A binder for this site has to cover exposed hydrophobic side chains while accommodating the acidic and polar groups around them. The target is a nucleotidyltransferase family protein from Collinsella. All structures and binding effects described here come from computational prediction, not laboratory measurement.

Target sequence: MGCVIMASGTGSRFAAALGVAGGDEPSNKLFEELGASTVLGTTIDSVPPCYDVVVSTRWPAAAMVAEQHGTRFALHCGPQRSDSVRAGLGEGLGRDWQGCLFLPGDQPLVSRESFERLAEAFWRGPQYIHRLGWKGHPGSPVLFPARCFSDLMKLEGADGGSAVLRREGLPVKIVEAVSRAELLDIDVPDDLDVARAQLSGAVVLERESKEGRAS

Starting binder, 66 residues: MKDYEEFLKLFMEVFSEFKEEIRKMKNPKQIKAFAKLFEKAAQEADSLTEEEFKEKLKKELEKIIQ

Co-folded model of the target and the binder:
């Protein structure tokens, strides 16, 4: 089972919210501090060992993060989302991947349980596309079976996995997240504050759950 | 320096020399600093030879690793 972490975004909305001119800089949001690492590093570390992980990026700094975390990367020069999909998925074509999960590099809060449920759902129904969702609302990451790889490799321009999802006759199953927070991607600085609170709150909630039953 | 593909090729040559040091880096501020320096170097690339660019990258990466 492969996992391509999509890490080629520019972060223009994040930069604009900080008052920095957007469009002139690579995404800084992936390299913002989260926990003991970066946003991207935290996202990499969230993926359990049942996935063969590749970071797909056009940014040298993201390749450095991948190396720092002991994870393979595909460094591509093309500026389009389809270039990033192709570069990442290309690393799996010789590795007997039965499916590939596409995870945004700015989505650090997906739980181990949800990743494992996505893989379990895939093995029960490998003909389907599986995606994480919340209360029936579909989100990311998205798990494509190997029969989709040819179509994904043929994407053009700004097209990503969503173009393949819209293809007629491809059935999609939603796997429910453990919480709404798992679907949070980091787009603006406030999202980073939410993510930090969730990581602290998860620790506090776990401790309170064990102690709060005494009352 | 002619295009982004050439930049990435030269980055990978330098990167391969420092892989063990990069794996030991613990401070995410170092990664952010490198991203800004690479972007600046890319803006200046038309005035640099391949060897000048690689030397500039090595110097900056050595500072960041320390």
């Amino acid at each position: 089972m492969g996992c391509v972490i999509m890490a080629s975004g520019t972060g223009s909305r994040f930069a604009a919210a900080l008052g920095v001119a957007g469009g002139d800089e690579p995404s800084n949001k992936l390299f913002e501090e989260l926990g003991a690492s970066t946003v991207l590093g935290t996202t990499i570390d969230s993926v359990p060992p049942c996935y063969d992980v590749v970071v797909s990026t056009r940014w040298p700094a993201a390749a450095m993060v991948a190396e720092q975390h002991g994870t393979r990367f595909a460094l591509h020069c093309g500026p389009q989302r389809s270039d990033s999909v192709r570069a990442g998925l290309g690393e799996g074509l010789g590795r007997d991947w039965q499916g590939c999960l596409f995870l945004p590099g700015d989505q650090p809060l997906v739980s181990r349980e949800s990743f494992e449920r996505l893989a379990e759902a895939f093995w029960r129904g490998p003909q389907y596309i599986h995606r994480l969702g919340w209360k029936g609302h579909p989100g990311s990451p998205v798990l494509f079976p190997a029969r989709c790889f040819s179509d994904l490799m043929k994407l053009e321009g700004a097209d990503g996995g969503s173009a393949v999802l819209r293809r007629e006759g491809l059935p999609v199953k939603i796997v429910e997240a453990v919480s709404r927070a798992e679907l949070l991607d980091i787009d603006v600085p406030d999202d980073l504050d939410v993510a930090r609170a969730q990581l602290s709150g998860a620790v506090v909630l776990e401790r309170e759950s064990k102690e709060g039953r005494a009352s | 320096m002619k295009d982004y593909e050439e930049f990435l090729k030269l980055f990978m040559e330098v990167f391969s020399e420092f892989k063990e040091e990069i794996r030991k880096m613990k401070n995410p501020k170092q990664i952010k600093a490198f991203a800004k320096l690479f972007e600046k170097a890319a803006q200046e690339a038309d005035s640099l030879t391949e060897e000048e660019f690689k030397e500039k990258l090595k110097k900056e990466l050595e500072k960041i690793i320390q």

The binder's first helix lies along target P60, M64, E67, F73, L75 and C77, while its second reaches target P26, F31, E32 and A61. Every edit is to the binder, and each mutant is compared with the parent sequence, the best design up to that point.

Q: Do K19R, I31P and A35Y together make the binder stick better?

A: Yes, predicted binding improves, and this mutant becomes the parent sequence. Binder A35 touched only target F31, whereas Y35 also spreads across target P26, S27, N28, W59 and A61. Binder R19 forms a salt bridge with target E67, and binder P31 trades target M64 for T38. The broad ring probably helps, though no edit is tested alone.

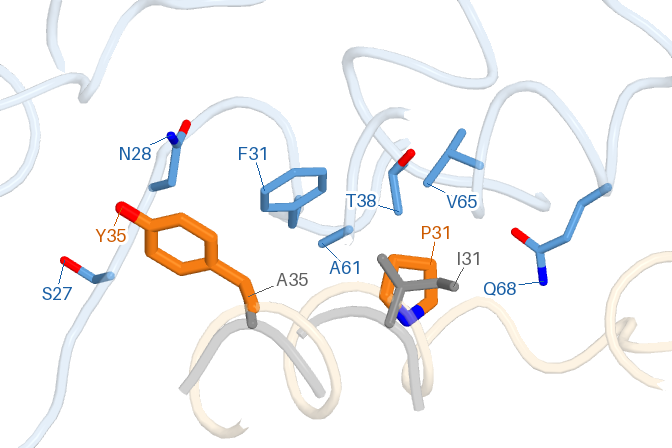
I31P and A35Y near target N28, F31, T38 and A61, with old side chains gray, new ones orange and target residues blue. Only one of the repeated predictions is pictured each time, with dashes for its possible hydrogen bonds; the text follows the consensus of the predictions, so the two can differ.

Q: Is the mutant with R19K, R23F and F34Y worth pursuing?

A: No, it is predicted to bind worse. Binder K19 retains the salt bridge to target E67, but F23 gives up its own and merely rests against target E67 and Q68. Binder Y34 touches target M64 as before. Removing a positive partner from the acid is a plausible cost.

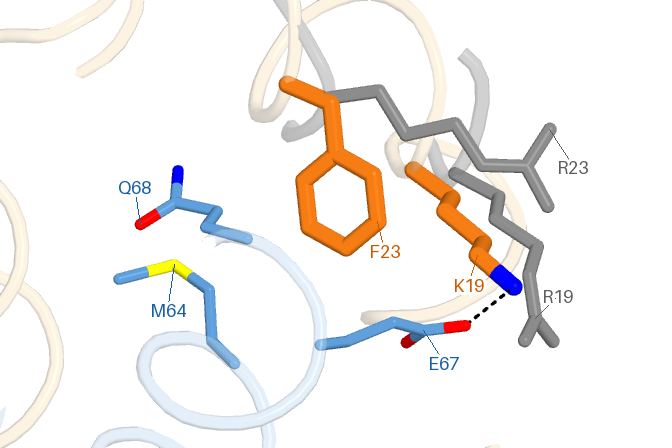
R23F and R19K near target M64, E67 and Q68, with the old binder overlaid on the new pose.

Q: Would the F34M mutant outcompete the parent sequence?

A: Yes, the prediction suggests so, and the edit is carried forward. Binder F34 reached only target M64, while M34 also contacts target P60 and A61, and binder M12 and F15 gain target P60. A flexible hydrophobic chain probably settles into this patch more easily than a rigid ring.

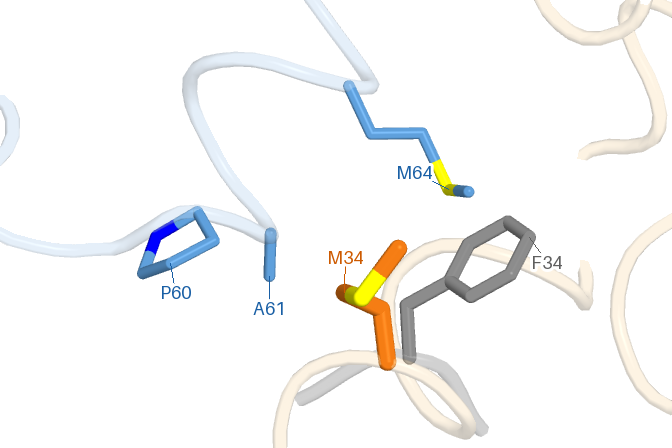
F34M beside target P60, A61 and M64.

Q: Do F15V, N27T and M34V leave binding better or worse?

A: Worse, as modelled. Binder F15 covered target P60, A63, M64 and E67, but V15 holds no lasting contact. Binder V34 loses target P60, and T27 loses the backbone hydrogen bond to target Q68. The valines seem too short to span the gap.

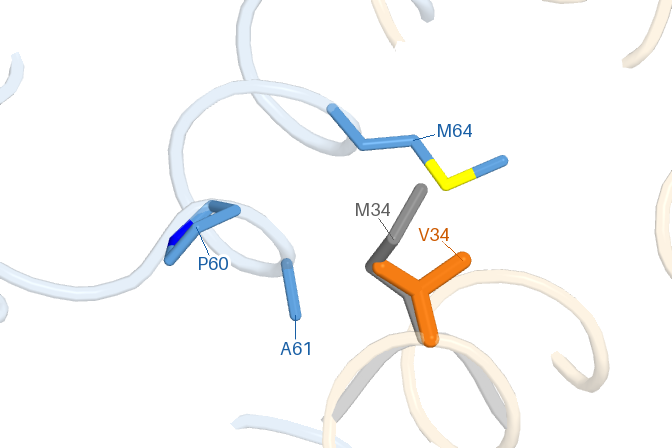
M34V beside target P60, A61 and M64.

Q: Would R19A, K32V, K36E and F38A be worth keeping?

A: No, predicted binding declines sharply. The first three edits remove salt bridges to target E67, E32 and E25, respectively, and F38A uncovers target W59 and P60. Binder A38 meets target F14 instead, and binder Y4 finds new partners, suggesting that the binder shifts.

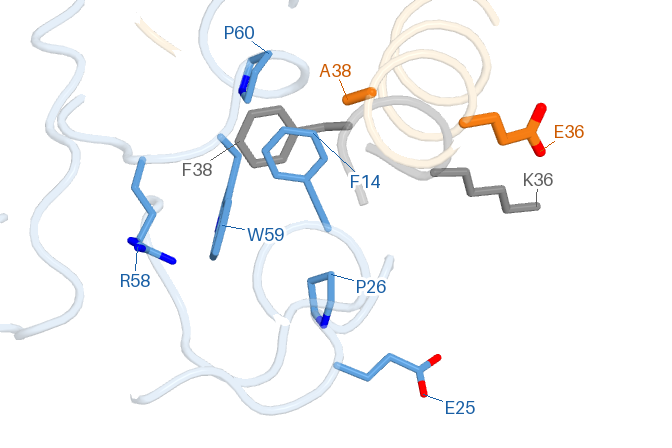
F38A and K36E with target F14, E25, P26, W59 and P60.

Q: What is the call on P31V, Y35E and L61I: keep, cut or indifferent?

A: Cut; computed binding worsens. Binder V31 retains only target M64, losing F31, T38 and V65. Binder E35 keeps just target F31 and A61 from the tyrosine's wide footprint, and its charge may suit this acid-lined site poorly. Binder position 61 stays off the interface.

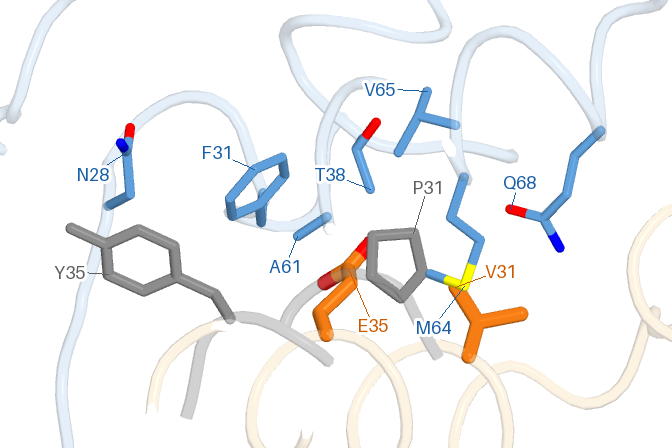
Y35E and P31V near target F31, T38, A61, M64 and V65.

Q: Do F11Y, F15L, K26S and Y35G tighten the binder's hold?

A: No, predicted binding becomes far worse. Binder Y11 still meets target P60, but L15 only grazes it, G35 scarcely reaches target A61, and S26 lets go of target Q68. Stripping aromatic surface from both helices at once is the likely problem.

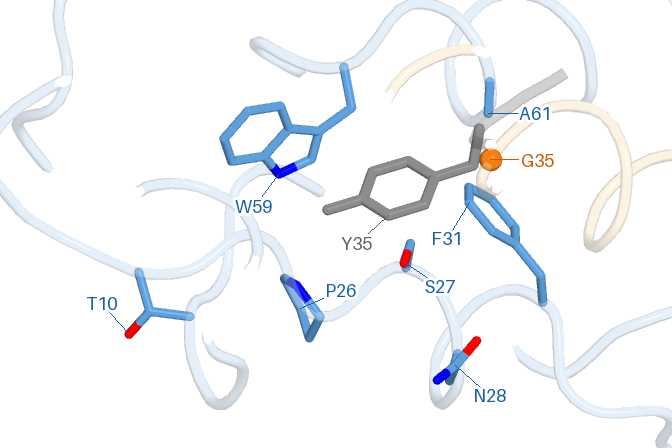
Y35G near target P26, N28, F31, W59 and A61.

Q: Does the mutant with I22D, R23F, P28S and K32Q merit further work?

A: No, it is expected to bind much worse. Binder D22 abandons target M64, while F23 and Q32 forfeit salt bridges to target E67 and E32. Binder S28 hydrogen-bonds to target E33, and Q32 to target N28 and E32, but these bonds apparently cannot replace the lost packing and charge pairing.

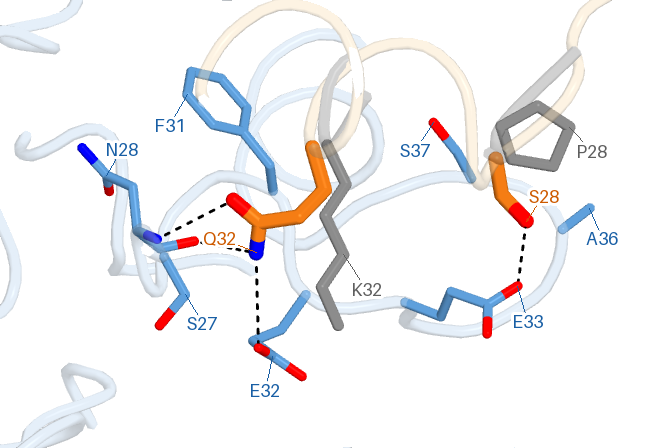
P28S and K32Q near target N28, F31, E32, E33 and S37.

Q: Would a mutant with P31V, Y35Q, K36R and I65V beat the parent sequence?

A: Probably not; the predictions look evenly matched, so the parent sequence stays. Binder V31 holds target F31, T38 and V65 this time. Binder Q35 covers less than tyrosine, R36 lacks the bridge to target E25, and V65 loses a faint touch on target M64. The contacts do not explain why these losses are tolerated.

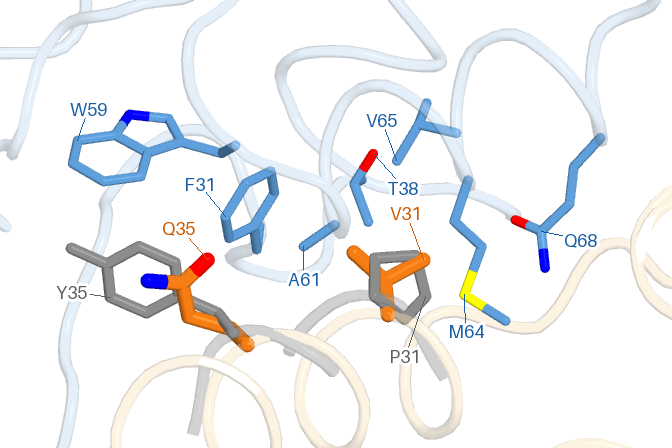
P31V and Y35Q near target F31, T38, A61 and V65.

Q: Is binding stronger or weaker with Y4F, K26P, K36R and E39H?

A: Stronger in the prediction, and this mutant becomes the parent sequence. Binder F4 stays against target R58 and C77 but loses a hydrogen bond to the R58 backbone. Binder P26 still meets target Q68, R36 bridges to target E25, and H39 touches target P26. These contacts do not explain the gain, though proline may stiffen the loop and E39H removes an acid near target E25.

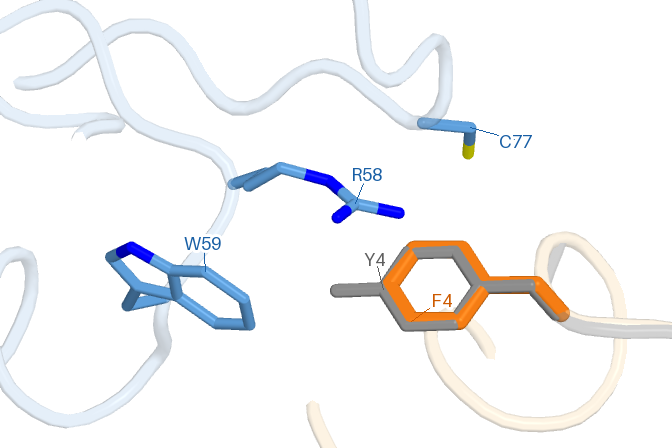
Y4F beside target R58, W59 and C77.

Q: If E5K, Q30L, K32L and R36S were adopted, would they earn their place?

A: No, modelled binding falls steeply. Binder K5 still touches target C77, but L30 loses the hydrogen bond to target Q68, and L32 and S36 lose salt bridges to target E32 and E25. The polar losses seem to outweigh L32's new contact with target F31 and a new bridge from binder K40 to target E25.

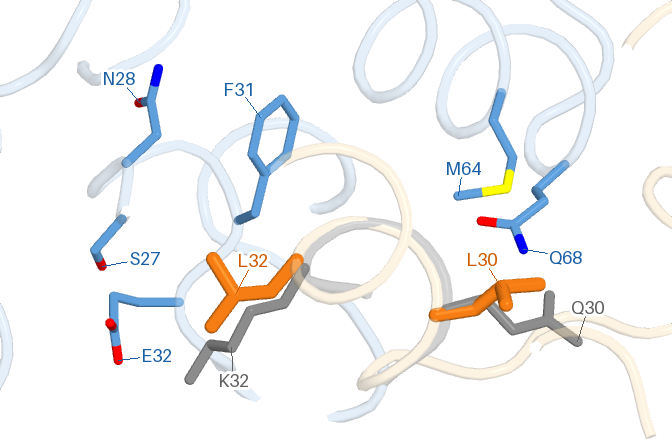
K32L and Q30L near target F31, E32, M64 and Q68.

Q: Keep, cut or indifferent on M1P, P26R, P31V and M34F?

A: Cut; predicted binding is far worse. Binder V31 and F34 keep their predecessors' partners, R26 hydrogen-bonds to the backbone of target Q68, and P1 stays clear. The contacts explain little, although M34F undoes an edit that helped alone, so the ring may fit less comfortably.

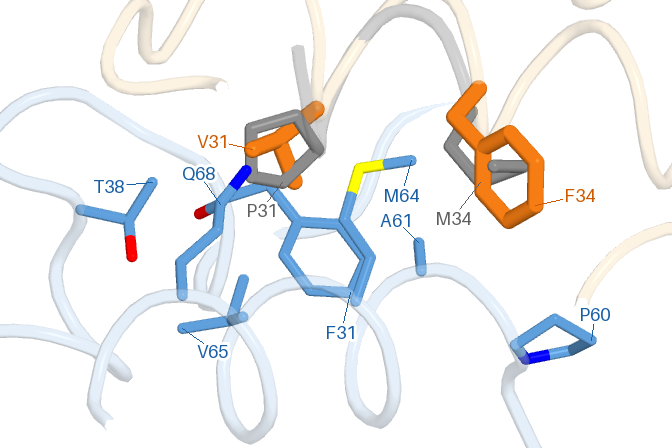
P31V and M34F near target F31, P60, A61, M64 and V65.

Q: Does K32R make the binder stick better?

A: No, predicted binding stays roughly where it was, and the edit is not adopted. Arginine makes the same salt bridge to target E32 as lysine, so either long, positive side chain appears to serve.

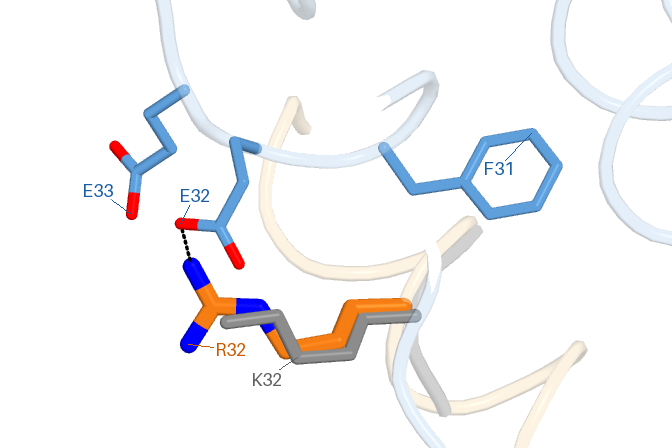
K32R beside target F31, E32 and E33.

Q: Is the mutant with K9N, L10I, P26R and K58R worth pursuing?

A: Not for binding, which is computed to be about the same. Binder positions 9, 10 and 58 remain off the interface. Binder R26 adds a salt bridge to target D45, contact with target H69 and a hydrogen bond to the target Q68 backbone. Binder N27 loses its bond to target Q68, which may offset those gains.

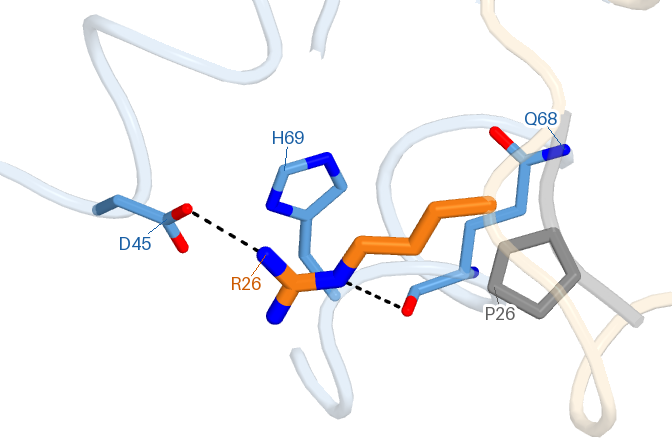
P26R beside target D45, Q68 and H69.

Q: Would a mutant with P26R, Y35H, A42Q and K56Y outcompete the parent sequence?

A: Probably not; the two look level in the prediction, and the parent sequence stands. Binder R26 again reaches target D45, while H35 keeps target F31, W59 and A61 but releases P26, S27 and N28. Gain and loss may cancel. Binder Q42 and Y56 make no lasting contact.

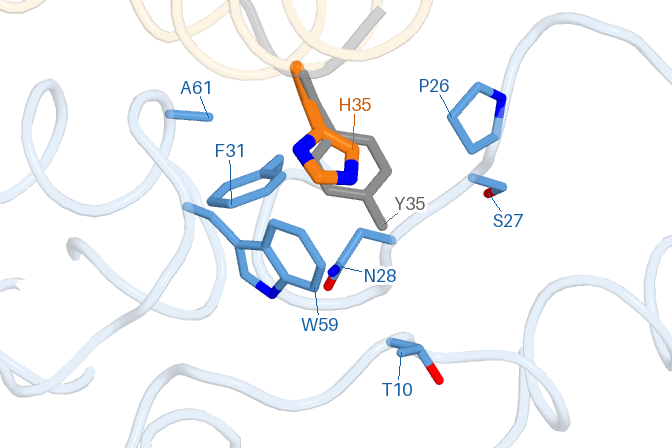
Y35H near target P26, N28, F31, W59 and A61.

Q: Does I22Y leave binding better or worse?

A: Worse, by prediction. Binder Y22 keeps target M64 and trades E67 for Q68, adding a backbone hydrogen bond. Farther along the helix, binder L8, M12 and F15 lose target C77, F73 and A63, respectively. The bulky ring may nudge the helix out of place.

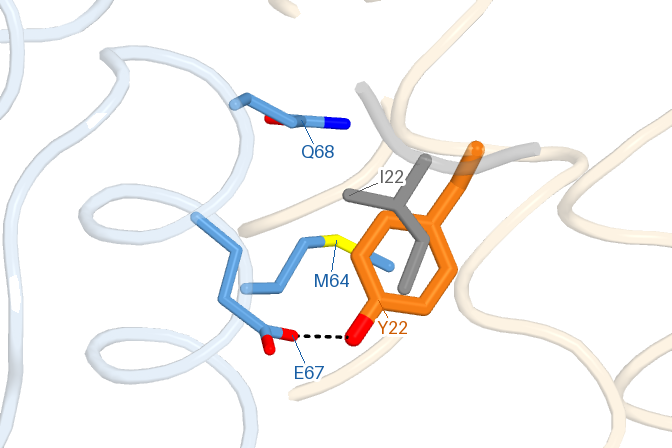
I22Y beside target M64, E67 and Q68.

Q: Would M1G, K32R and A42R be worth keeping?

A: Not especially; predicted binding barely changes. Binder G1 and R42 stay off the target, and binder F4 gains target W59. Here binder R32 only brushes target F31 and E32, so a nearby positive charge may suffice without a firm salt bridge.

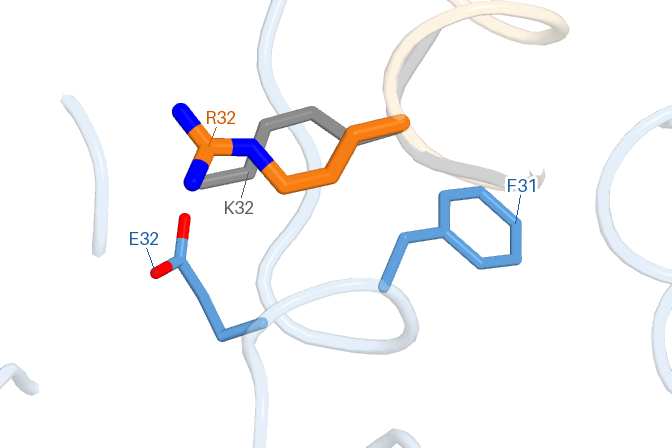
K32R beside target F31 and E32.

Q: What is the call on K32N: keep, cut or indifferent?

A: Cut; modelled binding worsens. Binder N32 hydrogen-bonds to the backbone of target N28 and touches target F31, but the bridge to target E32 is gone. Since arginine is tolerated, the short, neutral amide probably lacks the charge or reach this position needs.

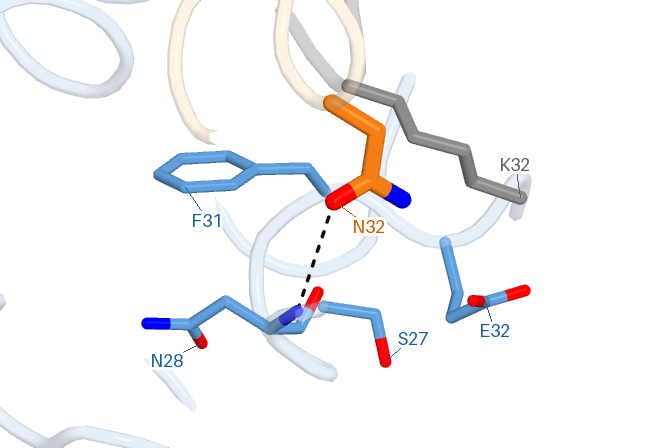
K32N near target S27, N28, F31 and E32.

The best design overall carries Y4F, K19R, K26P, I31P, F34M, A35Y, K36R and E39H. It is predicted to bind far better than the starting binder, with a confidently modelled interface.

Final sequence: MKDFEEFLKLFMEVFSEFREEIRKMPNPKQPKAMYRLFHKAAQEADSLTEEEFKEKLKKELEKIIQ

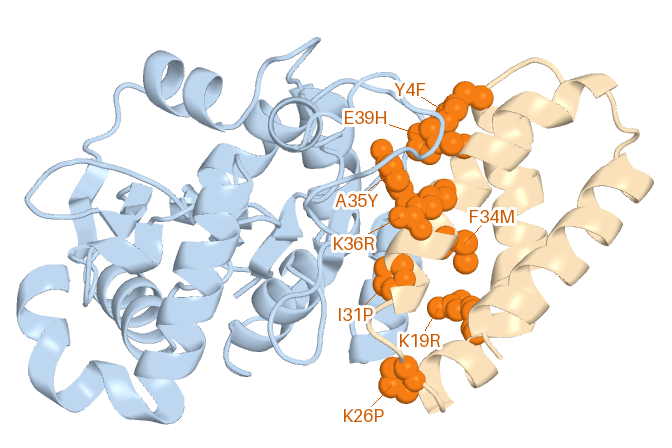
The final complex, with the target pale blue, the binder pale orange and side chains that differ from the start as orange spheres.

The predictions favor hydrophobic cover over the target patch around P60, A61 and M64, supplied by binder L8, F11, M12, F15, I22, M34 and F38. Flexible methionine is preferred to phenylalanine at binder position 34, and isoleucine to tyrosine at 22. Binder P31 and Y35 cover the area around target F31, although mutants with valine at 31, or glutamine or histidine at 35, can hold level.

At the rim, the predictions favor long, positive side chains: binder R19 and R23 for target E67, lysine or arginine at 32 for target E32, and binder R36 for target E25. They argue against a neutral residue at 32 and, less certainly because the edits came in groups, against shrinking binder positions 15, 34 and 38, removing the side chain at 35, or placing acids at 22, 35 and 36. New hydrogen bonds bring no predicted benefit in the mutants that give up packing or charge pairing to make them.